The target was a PA14 domain-containing protein from Cyanobacteriota, possibly a single domain of it. Its site lay mainly on strands, around target residues F23 to R31 and Y93 to W98, with D45, I81 and the loop residues N91 and A92 alongside.

Target sequence: MSKIWGDKDGEGPPELGGNIGNFSVRLHAKRFLQEGRYVFNVFADDRSRVRVDGKEIISAWKVGSFQQNGSILLQQGWHNIEVDYMNDNFNAYIKLNWKKIP

The binder was a 121-residue nanobody, numbered here sequentially, as is the target, rather than by an antibody scheme.

Starting nanobody: EVQLVESGGGLVQAGGFLRLSCELRGSISGPYLLAWFRQAPGKEREFVAGMGDISLYSEFVKGRFTISRDNAKSTVYLQMSSLKPEDTAIYFCARLYNDGGITLNLRDVYWGRGTQVTVSS

Modelled complex:
């Protein structure tokens, strides 16, 4: 049995516990980036949500939404990247990358 | 042949500190992330923190644990602070494929044997 969370602002995965075969996590990372416009691309099996500096730029919170992108204009400095991820089993996969565009 | 060798576990009082080490021995091709997962009795393994090109932290342990890497780079450390009885678990080192950005690939993981952390009240 799977548990689905997170259609509303501030709603995150349950603590942890893929107790019903689920794997879910809210990841935090920091990255120093130069000033510019960035495209973030996610590939995830299944659900993902990406925030940069608290702004949600990707919402792929639907089973079967494997790939999405979003962009944001950033100033030079340290930026917070948050990723919500949920999969119905432990065979989980998510990949998020980003690139500055001209 | 790839080995992950954990060390640094033990018994500690609540509020205390521990530093876990994970050494990757052997050759492994391609880019990778070394990560810590933990598993309490009767619960599933959960992601704690990982280090590749950048540091990744789960929401639950952010702020209390810090992951770092030796410059020579076959070893990562998990500095654990403000430990709580709820942190009691076997801590497993894991090697995951990671070719940049933020990647968690649980389909192809090399697991260590684990090191016990016990936090008493």
């Amino acid at each position: 049995m799977s548990k689905i969370w997170g259609d509303k602002d501030g709603e995150g995965p349950p603590e942890l516990g893929g107790n019903i075969g689920n794997f879910s996590v809210r990841l935090h990372a920091k990255r120093f980036l130069q000033e510019g416009r960035y495209v973030f691309n996610v590939f995830a099996d299944d659900r993902s949500r990406v925030r940069v500096d608290g702004k949600e730029i990707i919402s792929a919170w639907k089973v079967g939404s494997f790939q999405q992108n979003g962009s944001i204009l950033l100033q030079q400095g340290w930026h917070n990247i948050e990723v919500d991820y949920m999969n119905d089993n432990f065979n989980a996969y998510i990949k998020l990358n980003w690139k500055k565009i001209p | 042949e790839v080995q992950l060798v954990e060390s640094g576990g033990g018994l500690v009082q609540a509020g205390g500190f521990l530093r876990l080490s994970c050494e990757l021995r052997g050759s492994i091709s391609g880019p990778y992330l070394l990560a810590w997962f933990r598993q309490a009795p009767g619960k599933e393994r959960e992601f704690v923190a990982g280090m590749g090109d950048i540091s990744l932290y789960s929401e639950f342990v952010k702020g209390r644990f810090t992951i770092s890497r030796d410059n020579a780079k076959s070893t990562v450390y998990l500095q654990m602070s403000s430990l709580k009885p709820e942190d009691t678990a076997i801590y497993f080192c894991a090697r995951l494929y990671n070719d940049g950005g933020i990647t968690l690939n649980l389909r192809d993981v090399y697991w260590g044997r684990g090191t016990q952390v016990t936090v008493s009240s």

At the outset, the binder's CDR2 formed backbone hydrogen bonds with target R26 and H28, and its CDR3 did so with target A92, I94 and L96. Each variant was built from, and compared with, the best design so far, called the parent sequence. All structures and outcomes here are unverified predictions from a structural model.

## Variant 1: positions 56, 101 and 104

The variant with L to V at position 56, G to N at 101 and L to Y at 104 was predicted to bind far worse. No reliable complex emerged. Binder L56 and G101 had only grazed the target, but L104 had rested against target L27, where a bulky, polar tyrosine may have fitted poorly.

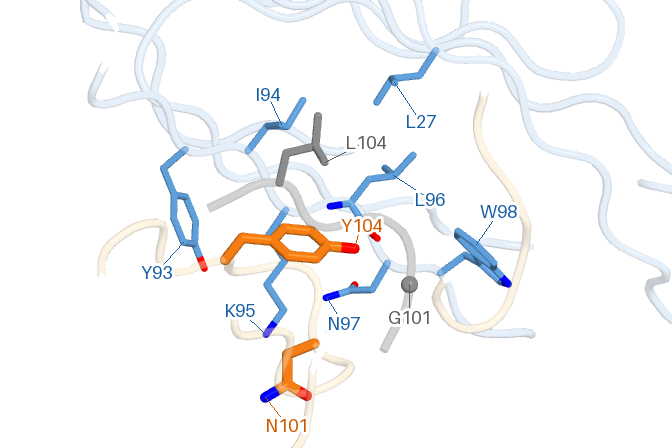
L to Y at 104 and G to N at 101, overlaid on the parent pose near target L27 and Y93 to W98, with old side chains gray, new ones orange and target residues blue. Throughout, dashed lines are the polar contacts of just the one model drawn; the text goes by what most predictions agree on, which may be fewer bonds.

## Variant 2: positions 55 and 104

With S to T at position 55 and L to F at 104, the complex was expected to form far less readily. Its pose was uncertain. Binder S55 had made little contact, while phenylalanine placed a rigid ring at 104, where leucine had packed on target L27. Either replacement could have been responsible.

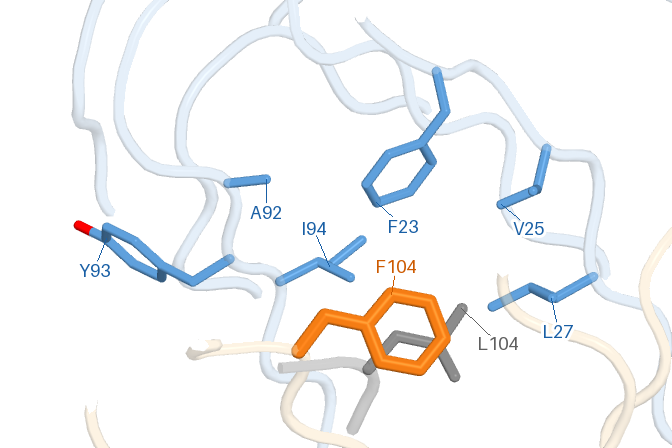
L to F at 104, with target F23, L27 and I94.

## Variant 3: positions 53 and 99

In this model, D to Y at position 53 and D to R at 99 left the binder far worse at binding. No convincing pose remained. Binder D53 had only brushed target R31, but D99 had formed a salt bridge with target K95, so reversing its charge plausibly turned attraction into repulsion.

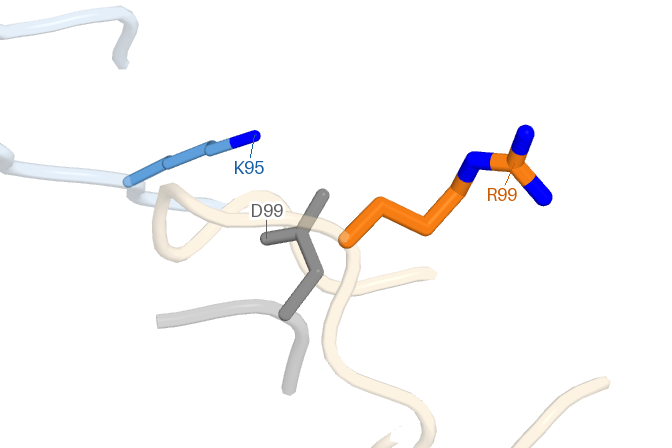
D to R at 99, overlaid on the parent pose beside target K95.

## Variant 4: positions 54 and 104

Under I to P at position 54 and L to I at 104, predicted binding was better. Binder I54 had packed on target R31; the proline instead met target A29 and W98, and binder D53 gained a salt bridge with R31. Proline restricts the backbone and may have helped position that aspartate.

Binder I104 kept the backbone bond to target I94 and the contact with L27, and also reached F23, although binder T103 lost its packing on target K95. The pair became part of the parent sequence, with their separate contributions unknown.

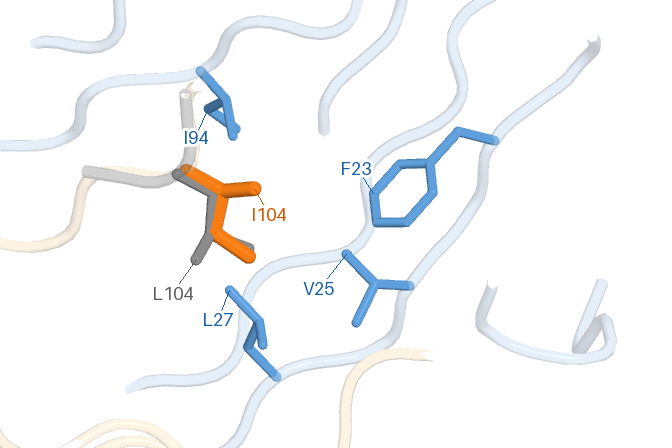
L to I at 104, with the old binder overlaid on the new pose, near target F23, L27 and I94.

## Variant 5: positions 34 and 101

The variant with L to I at position 34 and G to Q at 101 was predicted to bind better. Neither residue at binder position 34 touched the target steadily. At 101, glycine had only skimmed target L96, whereas glutamine hydrogen-bonded with L96, N97 and W98 and packed on the latter two. Its long, neutral side chain seemed suited to this end of the strand.

Binder D99 also gained a hydrogen bond to target Y93, and binder I104 packed on target I94. Both replacements were carried forward.

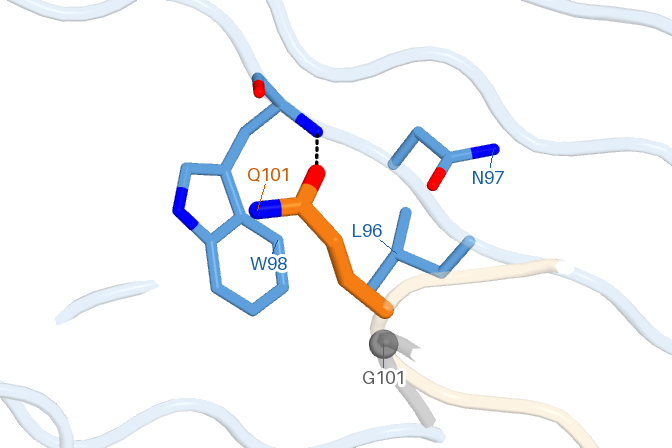
G to Q at 101, with target L96, N97 and W98.

## Variant 6: positions 53 and 104

With D to Y at position 53 and I to Q at 104, the complex was expected to form far less readily. The model found no dependable pose. Tyrosine removed the charge that paired with target R31, and glutamine put a polar amide where isoleucine had met the hydrophobic target residues F23 and I94. Both were plausible costs.

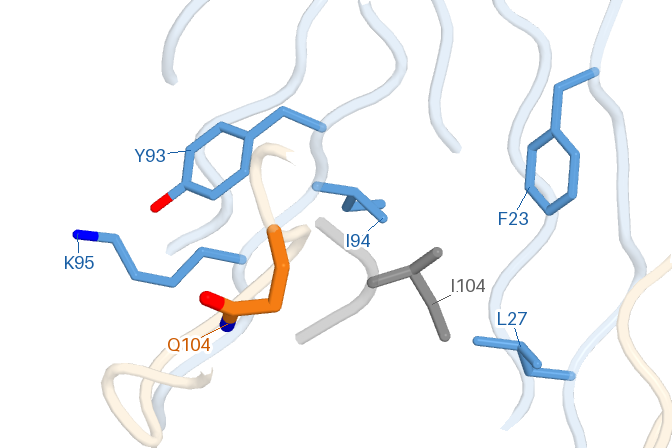
I to Q at 104, overlaid on the parent pose near target F23, L27 and I94.

## Variant 7: positions 55 and 101

In this model, S to A at position 55 and Q to E at 101 left the binder far worse at binding. It had no settled pose. Unlike glutamine, glutamate cannot donate a side-chain hydrogen bond, which may have broken the link to the backbone of target W98. Binder S55 had scarcely touched the target, but a role in shaping CDR2 could not be excluded.

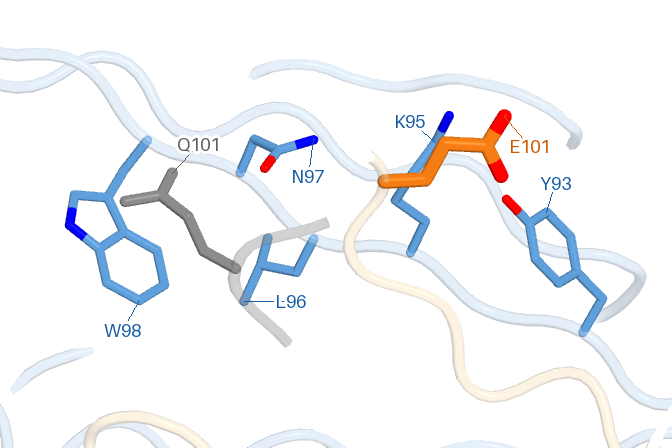
Q to E at 101, overlaid on the parent pose beside target L96, N97 and W98.

## Variant 8: positions 59, 102 and 105

Under E to D at position 59, I to F at 102 and N to S at 105, predicted binding was far worse. No trustworthy complex was found. The shorter aspartate may have missed glutamate's hydrogen bond to target H28. Phenylalanine may have crowded target L96 and W98, where isoleucine had packed, and serine offered less surface than asparagine to target Y93.

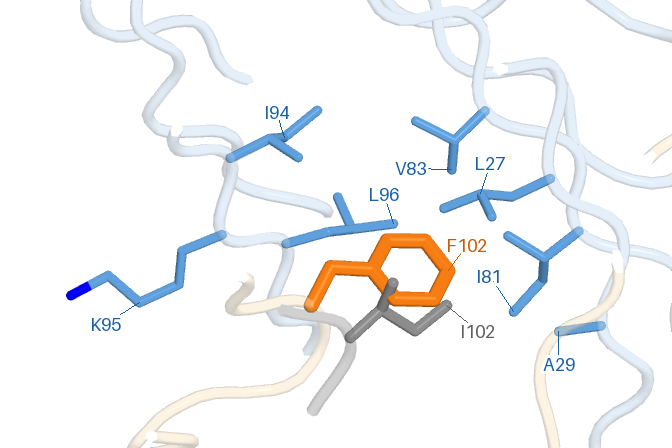
I to F at 102, overlaid on the parent pose near target L27, I81 and L96.

## Variant 9: positions 55 and 104

The variant with S to F at position 55 and I to F at 104 was predicted to bind far worse. Binder F104 kept isoleucine's contacts with target F23 and I94, and F55, like serine, hardly touched the target. The losses appeared in CDR2, where binder Y57 lost its backbone bond to target H28 and binder E59 stopped packing on it. One of the new rings may have shifted that segment.

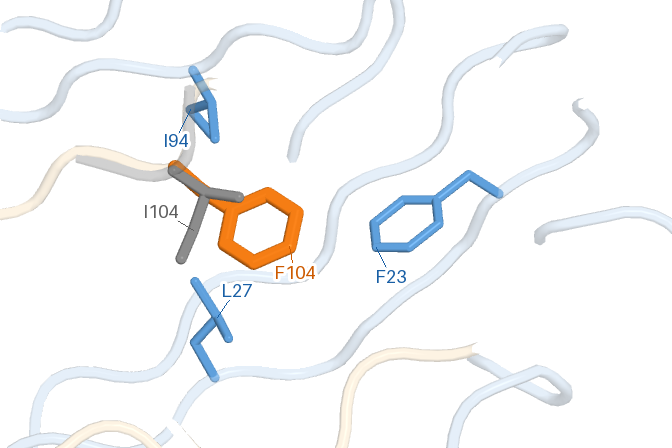
I to F at 104, with target F23, L27 and I94.

## Variant 10: positions 101 and 104

With Q to E at position 101 and I to F at 104, the complex was expected to form far less readily. No pose was credible. Charge replaced the amide beside target N97 and W98, and a ring replaced the branched chain beside target F23. Each replacement had appeared in an earlier poor variant, but neither had been tested alone.

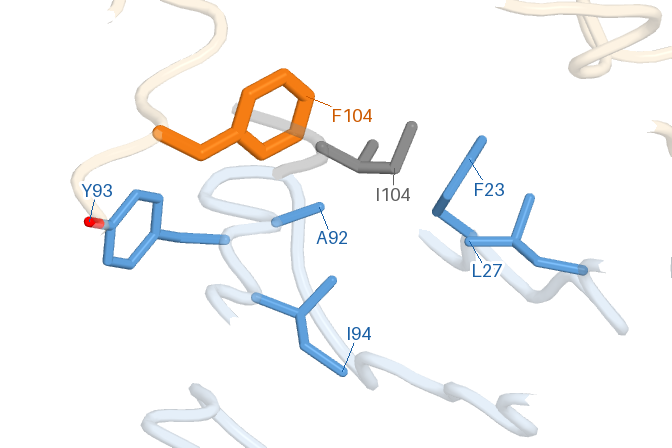
I to F at 104, overlaid on the parent pose near target F23, L27 and I94.

## Variant 11: positions 56 and 102

In this model, L to F at position 56 and I to L at 102 left the binder far worse at binding. Its placement was unreliable. Binder L56 had only grazed target H28 and A29, and leucine at 102 kept the hydrophobic character that had met target L96 and W98. The contacts did not explain so large a drop, though side-chain shape may have mattered.

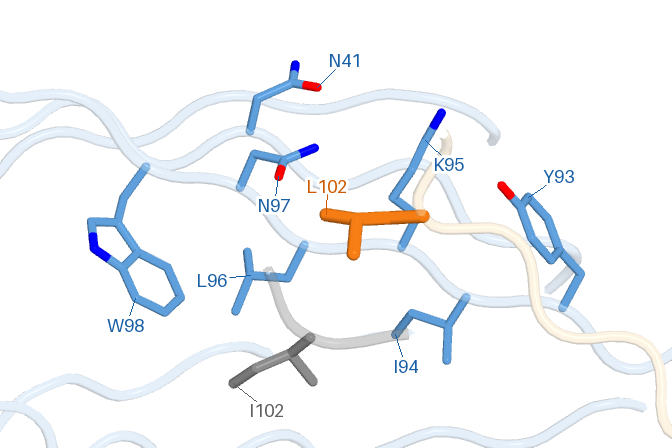
I to L at 102, overlaid on the parent pose beside target L96 and W98.

## Variant 12: positions 53 and 107

Under D to G at position 53 and R to T at 107, predicted binding was far worse. No clear pose survived. The replacements removed the binder's side of two salt bridges, D53 with target R31 and R107 with target D45. Threonine was also probably too short to reproduce arginine's packing on target N91 and Y93.

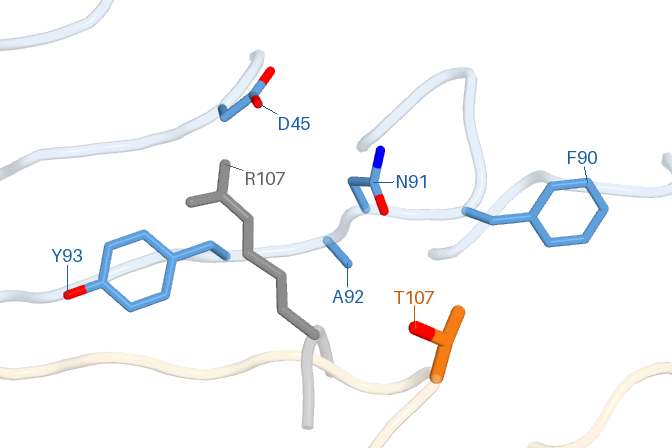
R to T at 107, overlaid on the parent pose near target D45, N91 and Y93.

## Variant 13: positions 100, 104 and 105

The variant with G to Q at position 100, I to V at 104 and N to I at 105 was predicted to bind far worse. The model could not place it confidently. Binder G100 had made little contact but may have allowed CDR3 to turn. Valine offered less bulk to target F23 and I94, while isoleucine replaced the polar amide lying on target Y93.

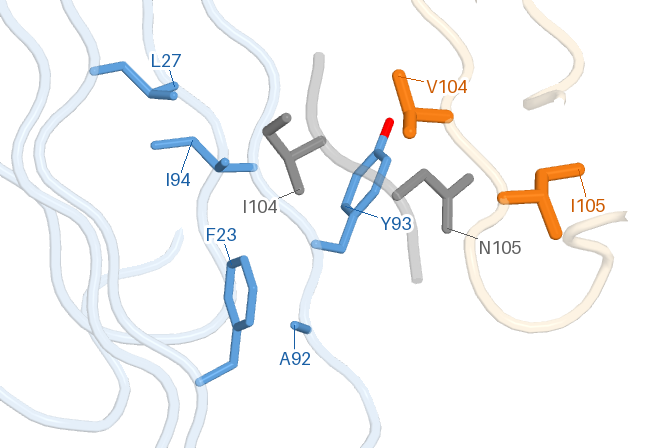
I to V at 104 and N to I at 105, overlaid on the parent pose near target F23, Y93 and I94.

## Variant 14: positions 33, 58 and 104

With L to M at position 33, S to A at 58 and I to L at 104, the complex was expected to form more readily. Binder position 33 had no lasting target contact before or after, and 58 still only brushed target V25 and R26. The restored leucine kept the packing on target F23 and the backbone bond to I94, but no longer packed on I94. These contacts did not account for the gain. All three replacements entered the parent sequence.

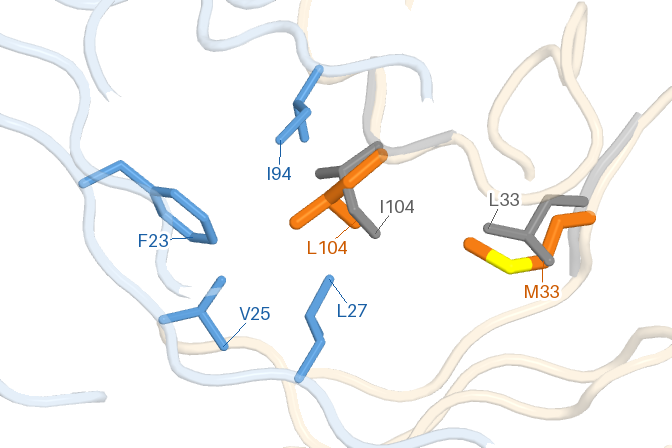
I to L at 104 and L to M at 33, with target F23, L27 and I94.

## Variant 15: positions 56 and 59

In this model, L to Y at position 56 and E to I at 59 left the binder worse at binding. Yet packing increased: binder Y56 met target L27 and A29, binder I59 and L104 reached L27, and binder P54 met target R31. Isoleucine kept the backbone bond to target R26 but lost glutamate's hydrogen bond to H28. That polar contact may have been worth more than the added packing.

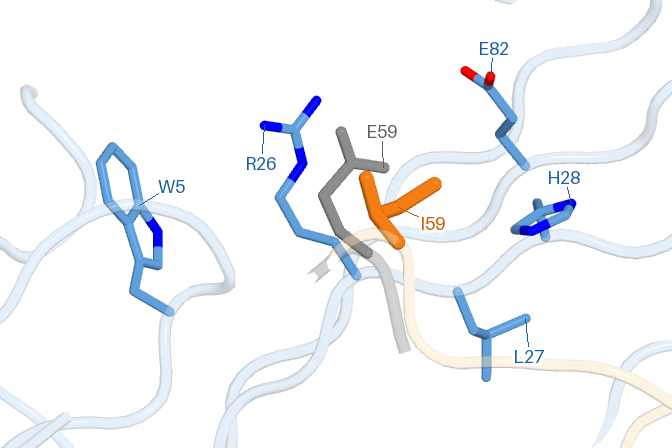
E to I at 59, with target R26, L27 and H28.

## Variant 16: positions 104 and 106

Under L to A at position 104 and L to R at 106, predicted binding was far worse. No well-defined complex remained. Both binder leucines had packed on target F23, and L106 also on A92. Alanine probably left a gap, while arginine brought charge to a hydrophobic patch.

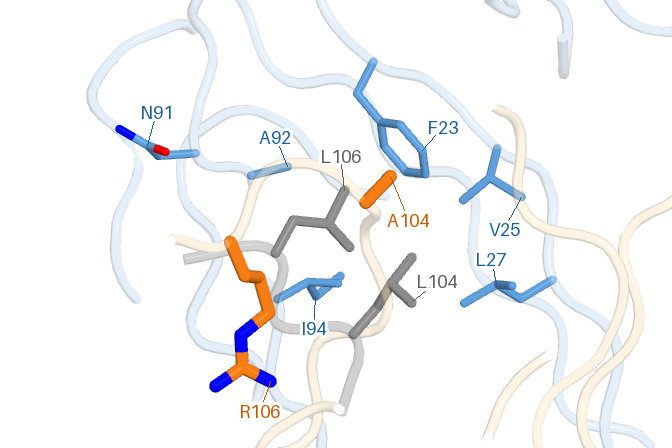
L to A at 104 and L to R at 106, overlaid on the parent pose near target F23, A92 and I94.

## The resulting design

Variant 14 was the best overall, with a confidently modelled interface and far better predicted binding than the start. It carried L to M at position 33, L to I at 34, I to P at 54, S to A at 58 and G to Q at 101.

Final nanobody: EVQLVESGGGLVQAGGFLRLSCELRGSISGPYMIAWFRQAPGKEREFVAGMGDPSLYAEFVKGRFTISRDNAKSTVYLQMSSLKPEDTAIYFCARLYNDGQITLNLRDVYWGRGTQVTVSS

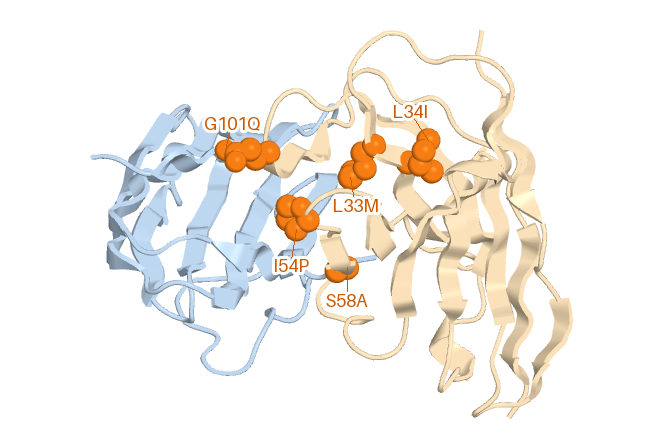
The whole final complex, with the target pale blue, the binder pale orange and side chains that differ from the start as orange spheres.

## What this target wants

The predictions favored backbone pairing along two target strands: binder Y57 and E59 with target H28 and R26, and binder positions 101, 102, 104 and 106 with target L96, I94 and A92. Aliphatic side chains suited the hydrophobic surface, with isoleucine at 102 against target L96 and W98, and leucine or isoleucine at 104 and leucine at 106 against target F23. Binder F47 covered target V25 and L27.

Around these, the predictions favored specific polar partners: aspartate at 53, next to proline at 54, for target R31; glutamate at 59 for target H28; glutamine at 101 for target N97 and W98; and arginine at 107 for target D45. Binder D99 and N105 lay against target Y93.

They disfavored variants that removed those charges, put aromatic, polar or smaller residues at 104, placed glutamate at 101, or altered 55 or 56 despite their sparse contacts. Because replacements always came in groups, each of these preferences remained an inference.